# Designing a minibinder against a bacterial DUF192 domain-containing protein

Target sequence: MKHFFVVISFLFIFACQGSHEKKQPSLPPPPSQPTASLATKQGNFVLQLEIANTPEKREQGLMHRTDLGDDKAMLFIWDENVLSSFWMKDTPTALDIIFLNDKKVVTYIAPDNKPLSEDLITPLKPFRYALEVKAGFALKTGLKVGDIIEFSLP

Starting binder, 79 residues: MSNGKERRVIIYRKPVGASLEDAEKYEVKFYPIEEVISLAREKGFSEKLIERIRGALEYEEKEDHDSLTIEIDTRGLRD

Predicted starting complex, target first:
């Protein structure tokens, strides 16, 4: 018995799939970039999101990042409600940090956090999401506690 | 509150910046608030920190949530 290489009529089928369909890693994803949307008295605003949904990604955050555009944000997601702290360690861009409960209602806004600060930012209420944006976003948009931010996630 | 749902609190206590993998972990299943507070006192948490934990647990209970994770950094939440 020759180690199944003669049975590699399956191999031809796999190889043909590999050469036509399987060279592409998968079907195209459903399309859109993750976004956050909010409506305030100042207007309608959309942020393009980078997602931090693992402990490692959340701890990294925007450390060492200098490339955050005015229309970009990082959305932090937990699987459960959490009471935790944030900081600006190794974070060179000044940020607003917006905390949301499990209903995506803003419960706390920590505005204008100083680059590289190791001071802890600790909301009093549990949260499910946090949104890091360039400092000044909340002031410019008029975002306040009690507003709802909607996410469009893949 | 225990309508067939499993309720729990997980508390991680760690130095600021340490990973959760290295944290002290305390888990209370099917909690009344007083059981969590008693554990926190037993583990030497300050009364200021205990007050914050109580406030969070009361909020979660009012909102009928099933679980809460509390992450305590020894520098950030002391006194």
């Amino acid at each position: 018995m020759k180690h199944f290489f003669v049975v590699i009529s399956f191999l031809f089928i796999f190889a043909c799939q590999g050469s036509h369909e399987k060279k592409q890693p998968s079907l195209p994803p459903p399309p859109s970039q993750p976004t956050a949307s909010l409506a305030t008295k100042q207007g309608n605003f959309v942020l393009q999101l980078e997602i931090a949904n693992t402990p490692e990604k959340r701890e990294q955050g925007l450390m060492h990042r200098t490339d955050l555009g005015d229309d970009k944000a990082m959305l932090f997601i937990w699987d459960e409600n959490v009471l935790s702290s944030f900081w600006m360690k190794d974070t060179p861009t000044a940020l607003d940090i917006i905390f949301l409960n499990d209903k995506k209602v803003v419960t706390y806004i920590a505005p204008d956090n100083k680059p590289l600060s190791e001071d802890l930012i600790t909301p009093l209420k549990p949260f499910r999401y946090a949104l890091e944006v360039k400092a000044g976003f909340a002031l410019k948009t008029g975002l306040k506690v009690g507003d709802i931010i909607e996410f469009s996630l893949p | 509150m225990s309508n067939g749902k499993e309720r729990r609190v997980i508390i991680y206590r760690k130095p600021v910046g340490a990973s959760l993998e290295d944290a002290e972990k305390y888990e209370v299943k099917f909690y009344p608030i007083e059981e969590v507070i008693s554990l926190a006192r037993e583990k030497g948490f300050s009364e200021k920190l205990i007050e914050r934990i109580r406030g969070a647990l009361e909020y979660e209970e009012k909102e009928d949530h099933d679980s809460l994770t509390i992450e305590i950094d020894t520098r950030g939440l002391r006194d």

The site is mostly loop, centered on the target's E80 to S84 stretch and nearby K125 and P126. The binder's strand 3 lies along that stretch, with T69 and E71 pairing backbone to backbone with target N81 and L83. Its helix 2 covers target P126, and binder R8 forms a salt bridge with target E80.

All structures and binding outcomes here are computer predictions, not measurements. Each step mutates the reference, meaning the best binder so far, and mutations carry forward only where I say the reference changes.

## Strand 3 and its neighbors

Step 1. When A56M/L68Y/R75H is introduced into the starting binder, predicted binding declines sharply. Binder A56 and L68 both sit against target P126, with L68 also covering N81 and V82, while R75 only grazes target W87, E118 and L120. The variant has no reliable docked structure. Two larger side chains converging on one proline may simply crowd it.

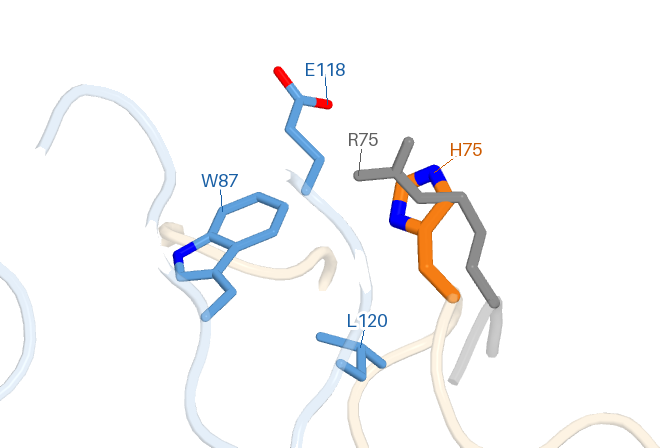
R75H beside target W87, E118 and L120, with the old side chain gray, the new one orange and target residues blue. Each close-up shows one of several predicted models, with close polar atoms joined by dashes; some don't hold up in repeat predictions, and the text doesn't count them.

Step 2. The model estimates that G17L/L68Y/T69W greatly diminishes binding, and again it cannot place the binder with confidence. Binder G17 is a loop residue that just brushes target E59, but T69 belongs to the paired strand and rests on target V82. Aromatic rings at both 68 and 69 could hold the backbones too far apart to hydrogen bond.

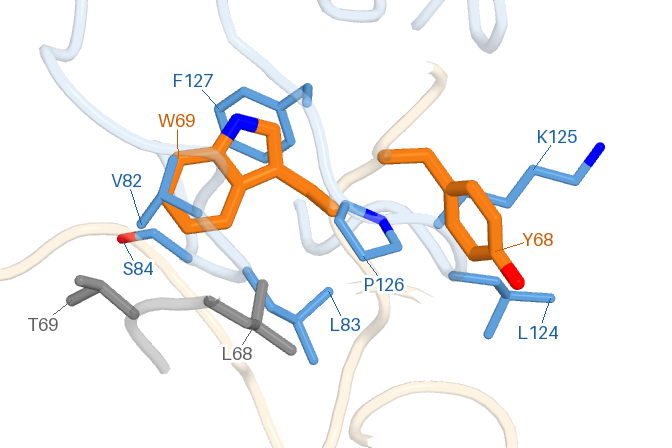
L68Y and T69W, laid onto the earlier pose, with target V82, L83 and P126.

Step 3. R8E/R52A/E71K is predicted to be very unfavorable for binding, leaving no dependable pose. R8E replaces the positive partner of target E80 with a like charge. R52A trims away the side chain lying on target T122, and E71K changes the one that hydrogen bonds to target S84. Any of them could contribute.

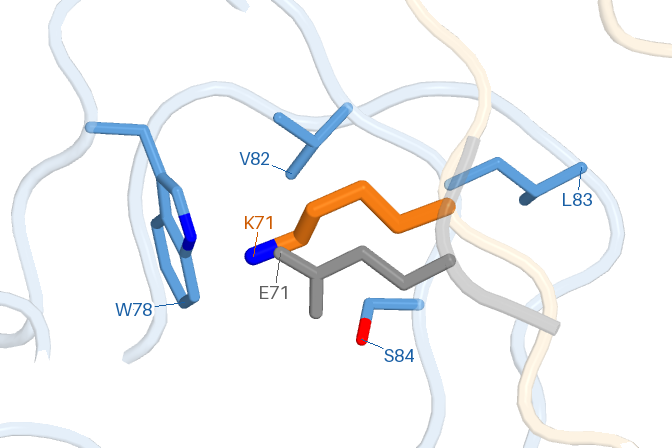
E71K with target W78, V82, L83 and S84.

Step 4. When introduced into this binder, Y59L/E60I/E71Y severely impairs modelled binding. In the reference, binder Y59 covers target K125 and P126, and binder E60 hydrogen bonds to target N81. Leucine offers less surface, isoleucine cannot make that bond, and tyrosine adds bulk beside target V82 and S84. With no trustworthy complex, I can't tell which matters most.

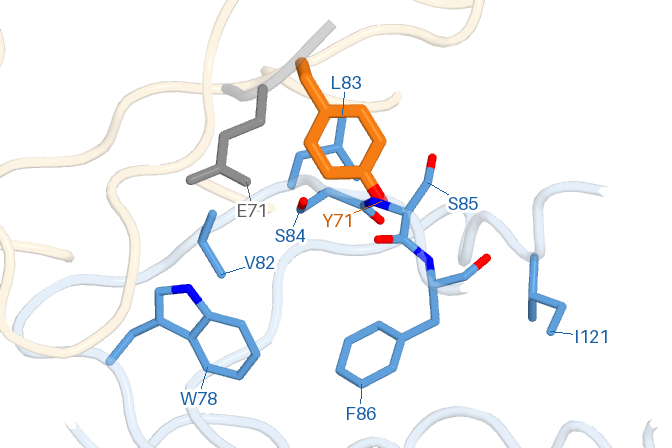
E71Y, laid onto the earlier pose, with target V82, L83 and S84.

## Helix 2 and the surface around target P126

Step 5. Carrying E60P/T69I, the predicted complex appears far less stable than the reference, and its arrangement is uncertain. Proline lacks a backbone NH and may distort helix 2 where it meets target N81 and P126. Isoleucine keeps the branched shape of binder T69 but gives up its hydroxyl.

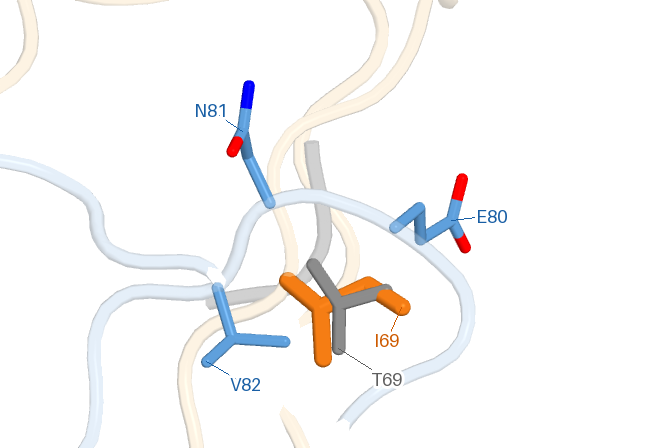
T69I with target E80, N81 and V82.

Step 6. R8H/S19H/A56V appears highly detrimental to predicted binding, with no convincing pose. Binder S19 has no lasting contact, so suspicion falls on the other two. Histidine is shorter than arginine and mostly uncharged, a poor partner for target E80. Valine is less comfortable in a helix than alanine and needs more room against target P126.

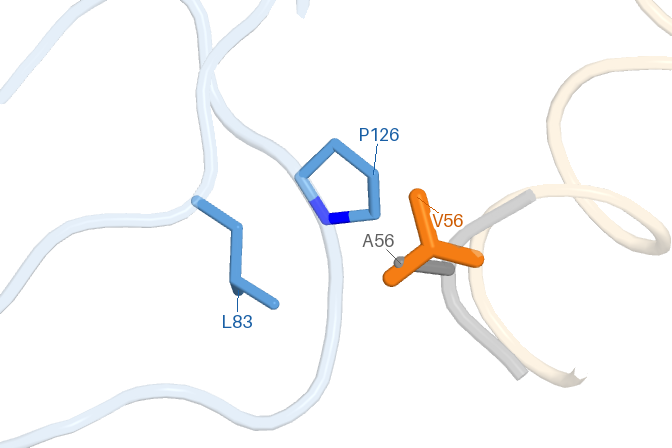
A56V with target L83 and P126.

Step 7. When A56H/Y59R/D73E goes into the reference, predicted binding falls steeply and no clear docking emerges. Binder D73 hardly reaches target L120, but the helix mutations land on close contacts. Histidine adds bulk against target P126, and arginine replaces the ring covering target K125 with a charge that could repel it.

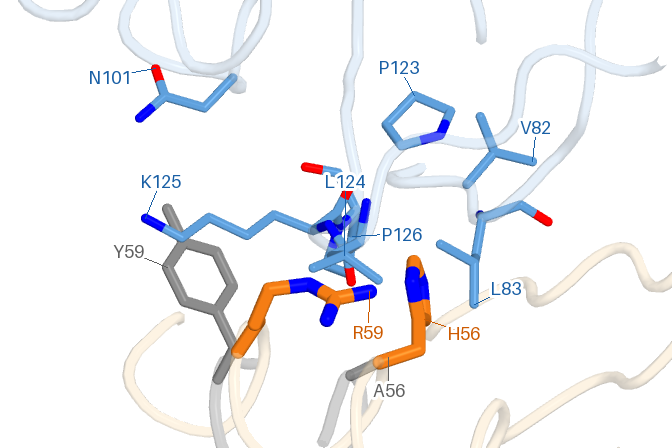
Y59R and A56H, laid onto the earlier pose, with target N101, K125 and P126.

## Along the target's E80 to S84 stretch

Step 8. The model estimates that S19D/L68E/G76R boosts binding, so this becomes the reference. The pose shifts. Binder R76 forms a salt bridge with target E59 and lies against W87 and L120, where glycine only skimmed L120. Binder E68 gives up leucine's packing and merely brushes target E80, while D19 makes no steady contact.

Elsewhere, binder Y59 gains a hydrogen bond to target N101, and binder D66 gains a backbone-mediated one to target D102, though their like charges come close. The R8 salt bridge is lost, along with T69's hold on target N81 and V82. The arginine may be paying for those losses, but it is not tested alone here.

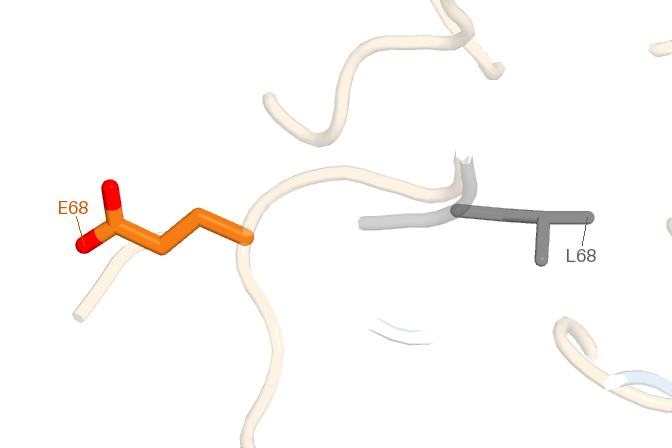
L68E, with the old binder laid onto the new pose and no target residue close enough to draw.

Step 9. E60Q/I70M is computed to be strongly unfavorable for binding. Binder Q60 keeps the hydrogen bond to target N81 but leaves P126, which M70 touches just as isoleucine did. Binder L77 picks up target L83, while Y59, D66 and S67 lose polar links to target N101, R128 and N81, respectively. Trading branched isoleucine for flexible methionine may loosen the strand.

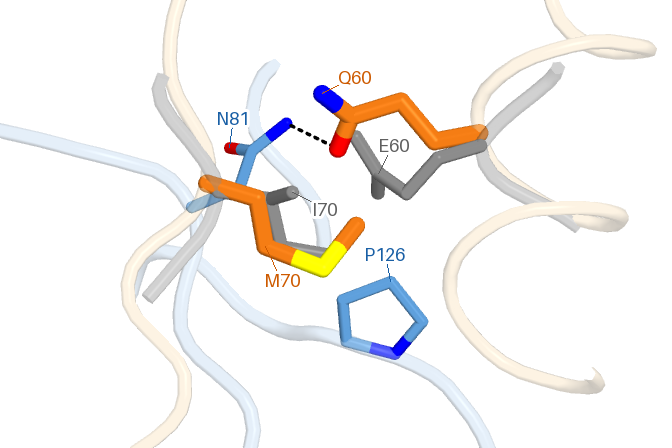
E60Q and I70M with target N81 and P126.

Step 10. When introduced into this binder, P32S/E68L improves predicted binding, and the variant takes over as the reference. The pose shifts again, and binder L68 is back on target N81, V82 and P126. The R8 salt bridge and the T69 contacts return, while the new Y59 and D66 interactions from step 8 disappear. Leucine plausibly suits this largely nonpolar patch better than glutamate, although S32, which is off the interface, could also contribute.

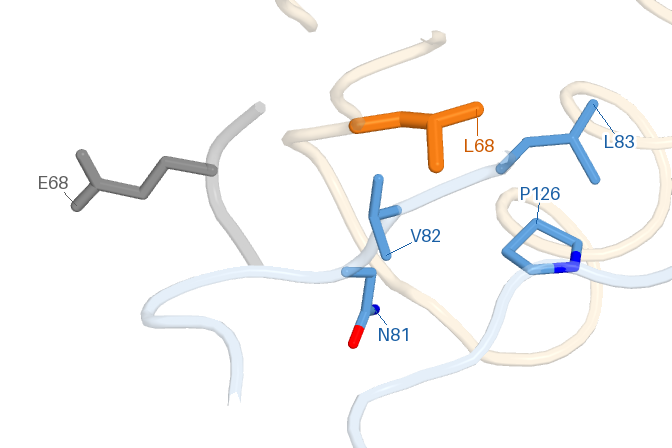
E68L, with the old binder laid onto the new pose, beside target N81, V82, L83 and P126.

Step 11. Carrying Y59D/S67Q/I70M, the modelled complex appears much less stable than the reference. Binder D59 scarcely reaches target K125 and P126, so an opposite charge seems no substitute for the ring. Q67 loses serine's hydrogen bond to target E80. M70 still rests on target L83, as isoleucine does in this reference, but binder T69 and E71 both slip off target V82.

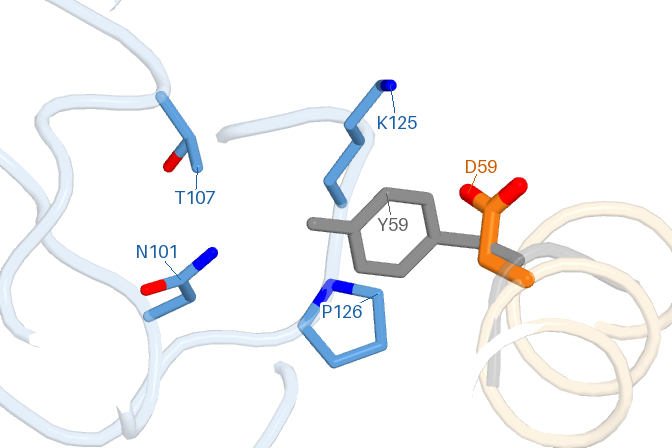
Y59D with target N101, T107, K125 and P126.

Step 12. L20Y/E60K/T69D appears very damaging to predicted binding, and no pose is credible. Binder L20 only grazes target P55. E60K reverses the charge beside target N81, and T69D puts an acid near target E80, using a residue poorly suited to strands. Either could upset the pairing.

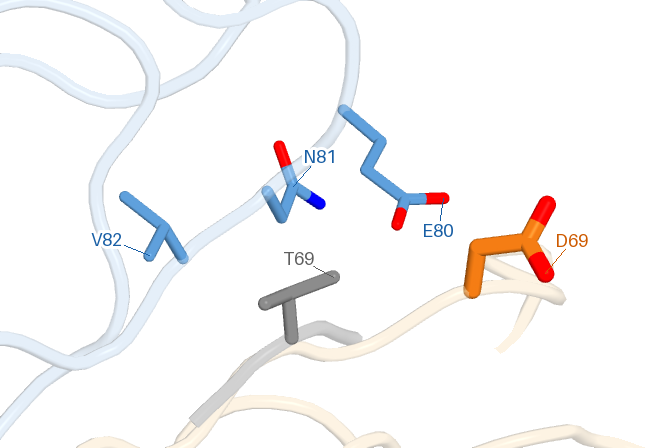
T69D, laid onto the earlier pose, with target E80, N81 and V82.

## The C-terminal loop and the rim

Step 13. When A56R/E60D/R76G is introduced into the reference, predicted binding drops heavily, with no settled pose. Binder R76, which now lies only on target L120, loses its side chain. Meanwhile, R56 brings bulk to target P126 and the shorter D60 may fall short of target N81, so the loop can't be singled out.

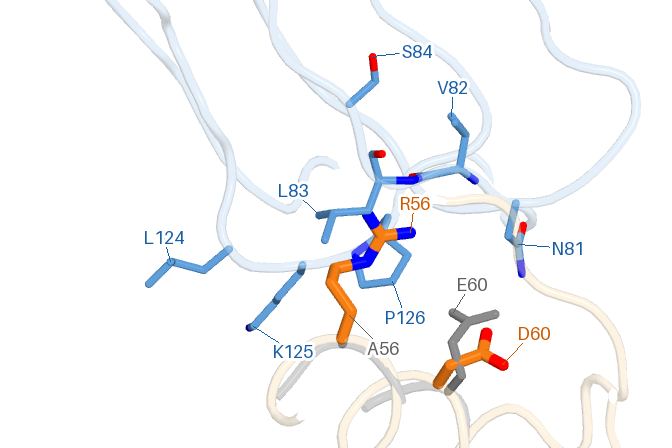
A56R and E60D, laid onto the earlier pose, with target N81, L83 and P126.

Step 14. The model estimates that A18E/R76K leaves binding about the same, so the reference stays. Binder K76 lets go of target L120, and E18 barely reaches target E59. Binder Y59 gains a hydrogen bond to target N101, and binder E63 a salt bridge with target K103. Arginine's packing at 76 seems dispensable, or at least replaceable.

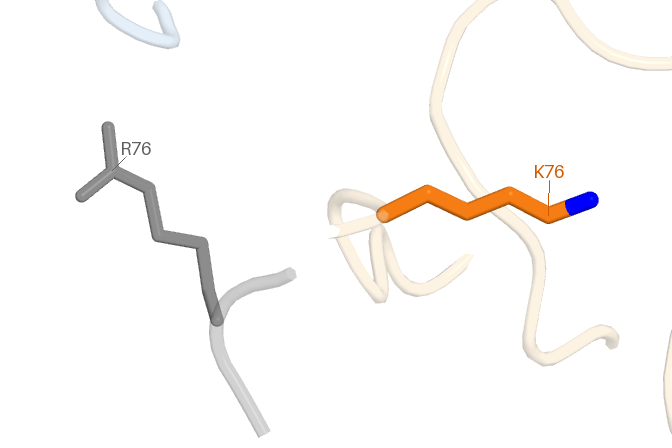
R76K, with the old binder laid onto the new pose and no target residue close enough to draw.

Step 15. E60Q/E71R/D73S is predicted to be roughly neutral for binding and is not kept. Binder Q60 loses its contacts, and S73 stays marginal. R71 keeps the backbone bond to target L83 and still touches S84, but loses the V82 contact and the S84 hydrogen bond, and approaches the like charge of target R58. Binder R8 and S67 release target E80, and T69 leaves V82.

Gains may offset all this: the Y59 and E63 links from step 14 appear again, and binder H65 settles against target N81. Since E60Q is tolerated here, I70M becomes the likelier culprit in step 9, though the backgrounds differ.

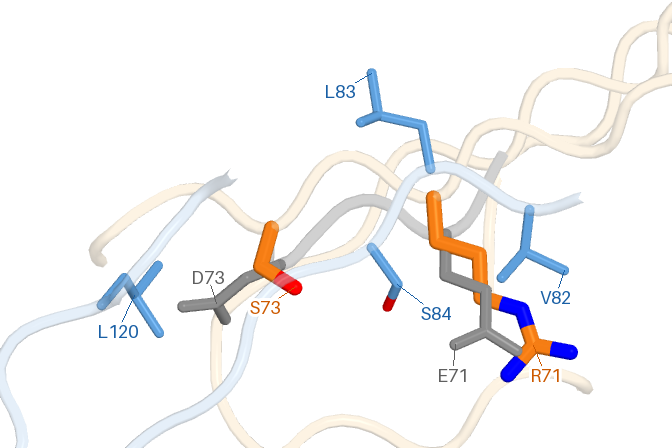
E71R and D73S with target V82, L83, S84 and L120.

Step 16. When introduced into this binder, D19S/A40L/L77P improves computed binding, making it the new reference. None of these binder positions touches the target steadily before or after, so contacts don't explain the gain. Leucine might firm up helix 1, or proline might stiffen the C-terminal loop.

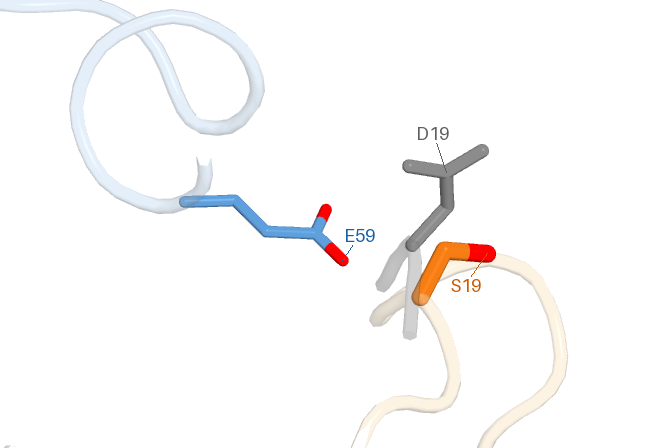
D19S with target E59.

Step 17. Carrying S32P/L40A/P77L, the predicted complex appears far less stable than the reference. Again the mutated positions have no steady contact, and the only change is binder L20 settling on target P55. This variant is the starting sequence plus G76R, so at least one of S32, L40 and P77 matters, presumably through the binder's own shape.

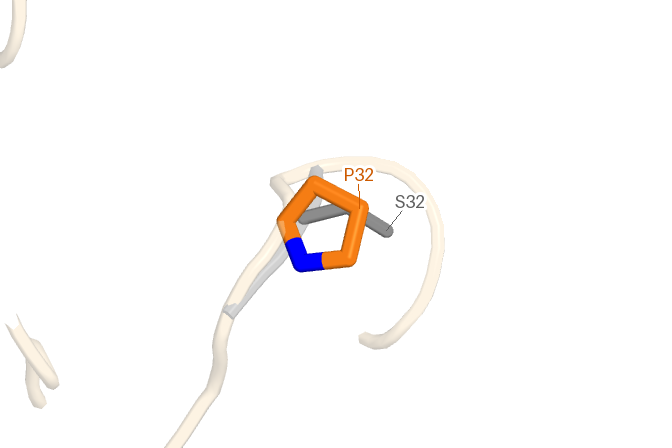
S32P, with no target residue close enough to draw.

## Around target N81 and L83

Step 18. R52H/A56Y/H65T appears strongly detrimental to modelled binding and yields no reliable complex. In the reference, binder R52 stretches over target L83 and T122, and H65 hydrogen bonds to target N81 and D102. Shorter replacements may miss those partners, while tyrosine at 56 could crowd target P126.

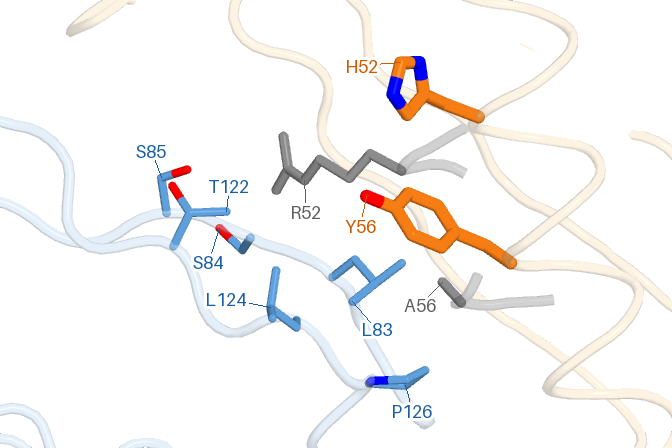
A56Y and R52H with target L83, T122 and P126.

Step 19. When L68D/T69I is introduced into the reference, predicted binding declines sharply even though the backbone pairing survives. Binder D68 abandons leucine's packing and only skims target E80 and N81. I69 touches target E80 and V82 but cannot keep threonine's hydrogen bond to E80, and binder R75 loses its bond to the backbone of target E118. An acid at 68 is tolerated in step 8, with a shifted pose, so that charge alone may not explain the drop.

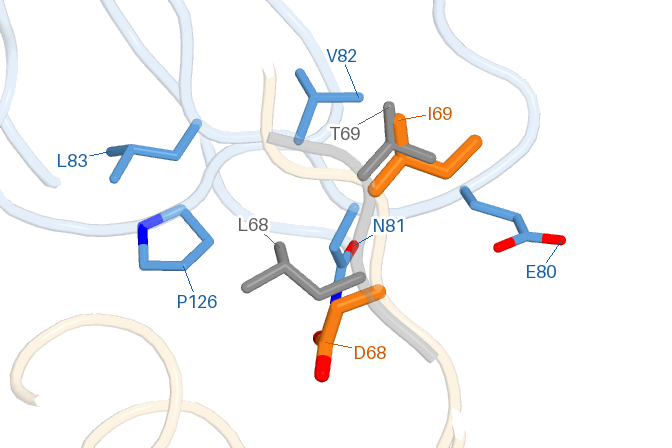
T69I and L68D with target E80, N81, V82 and P126.

## What this target wants from a binder

The best design comes from step 16 and carries P32S/A40L/G76R/L77P. It is predicted to bind far better than the start, with a confidently modelled interface.

Final sequence: MSNGKERRVIIYRKPVGASLEDAEKYEVKFYSIEEVISLLREKGFSEKLIERIRGALEYEEKEDHDSLTIEIDTRRPRD

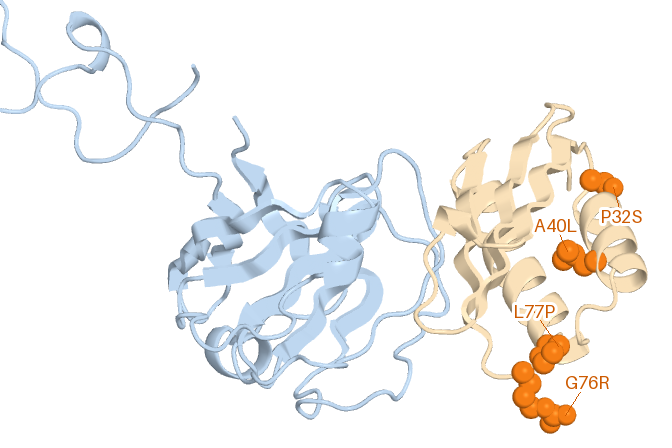
The final complex, with the target pale blue, the binder pale orange and side chains that differ from the start as orange spheres.

The predictions favor a binder strand whose backbone pairs with target N81 and L83 through positions 69 and 71. Along it, they favor leucine at 68 against target V82 and P126, isoleucine at 70 against L83, and small hydroxyl residues at 67 and 69 for E80. On helix 2, they favor alanine at 56 and an aromatic ring at 59 over target P126, with a long side chain at 52 reaching L83 and T122.

Binder R8, E60, H65 and E71 supply polar contacts around that core, although 60 and 71 tolerate some change. At the rim, binder V16 covers target W87 and L120, R75 bonds to the backbone of target E118, and 76 accepts arginine or lysine. Keep S32, L40 and P77 together, even though they make no steady contact.

The predictions argue against bulk at 56, 68 or 69, an acid at 69, methionine at 70, proline in helix 2, and losing the ring at 59 or the arginine at 8. All of these come from combined mutations, so treat them as patterns in the predictions that still need testing one at a time.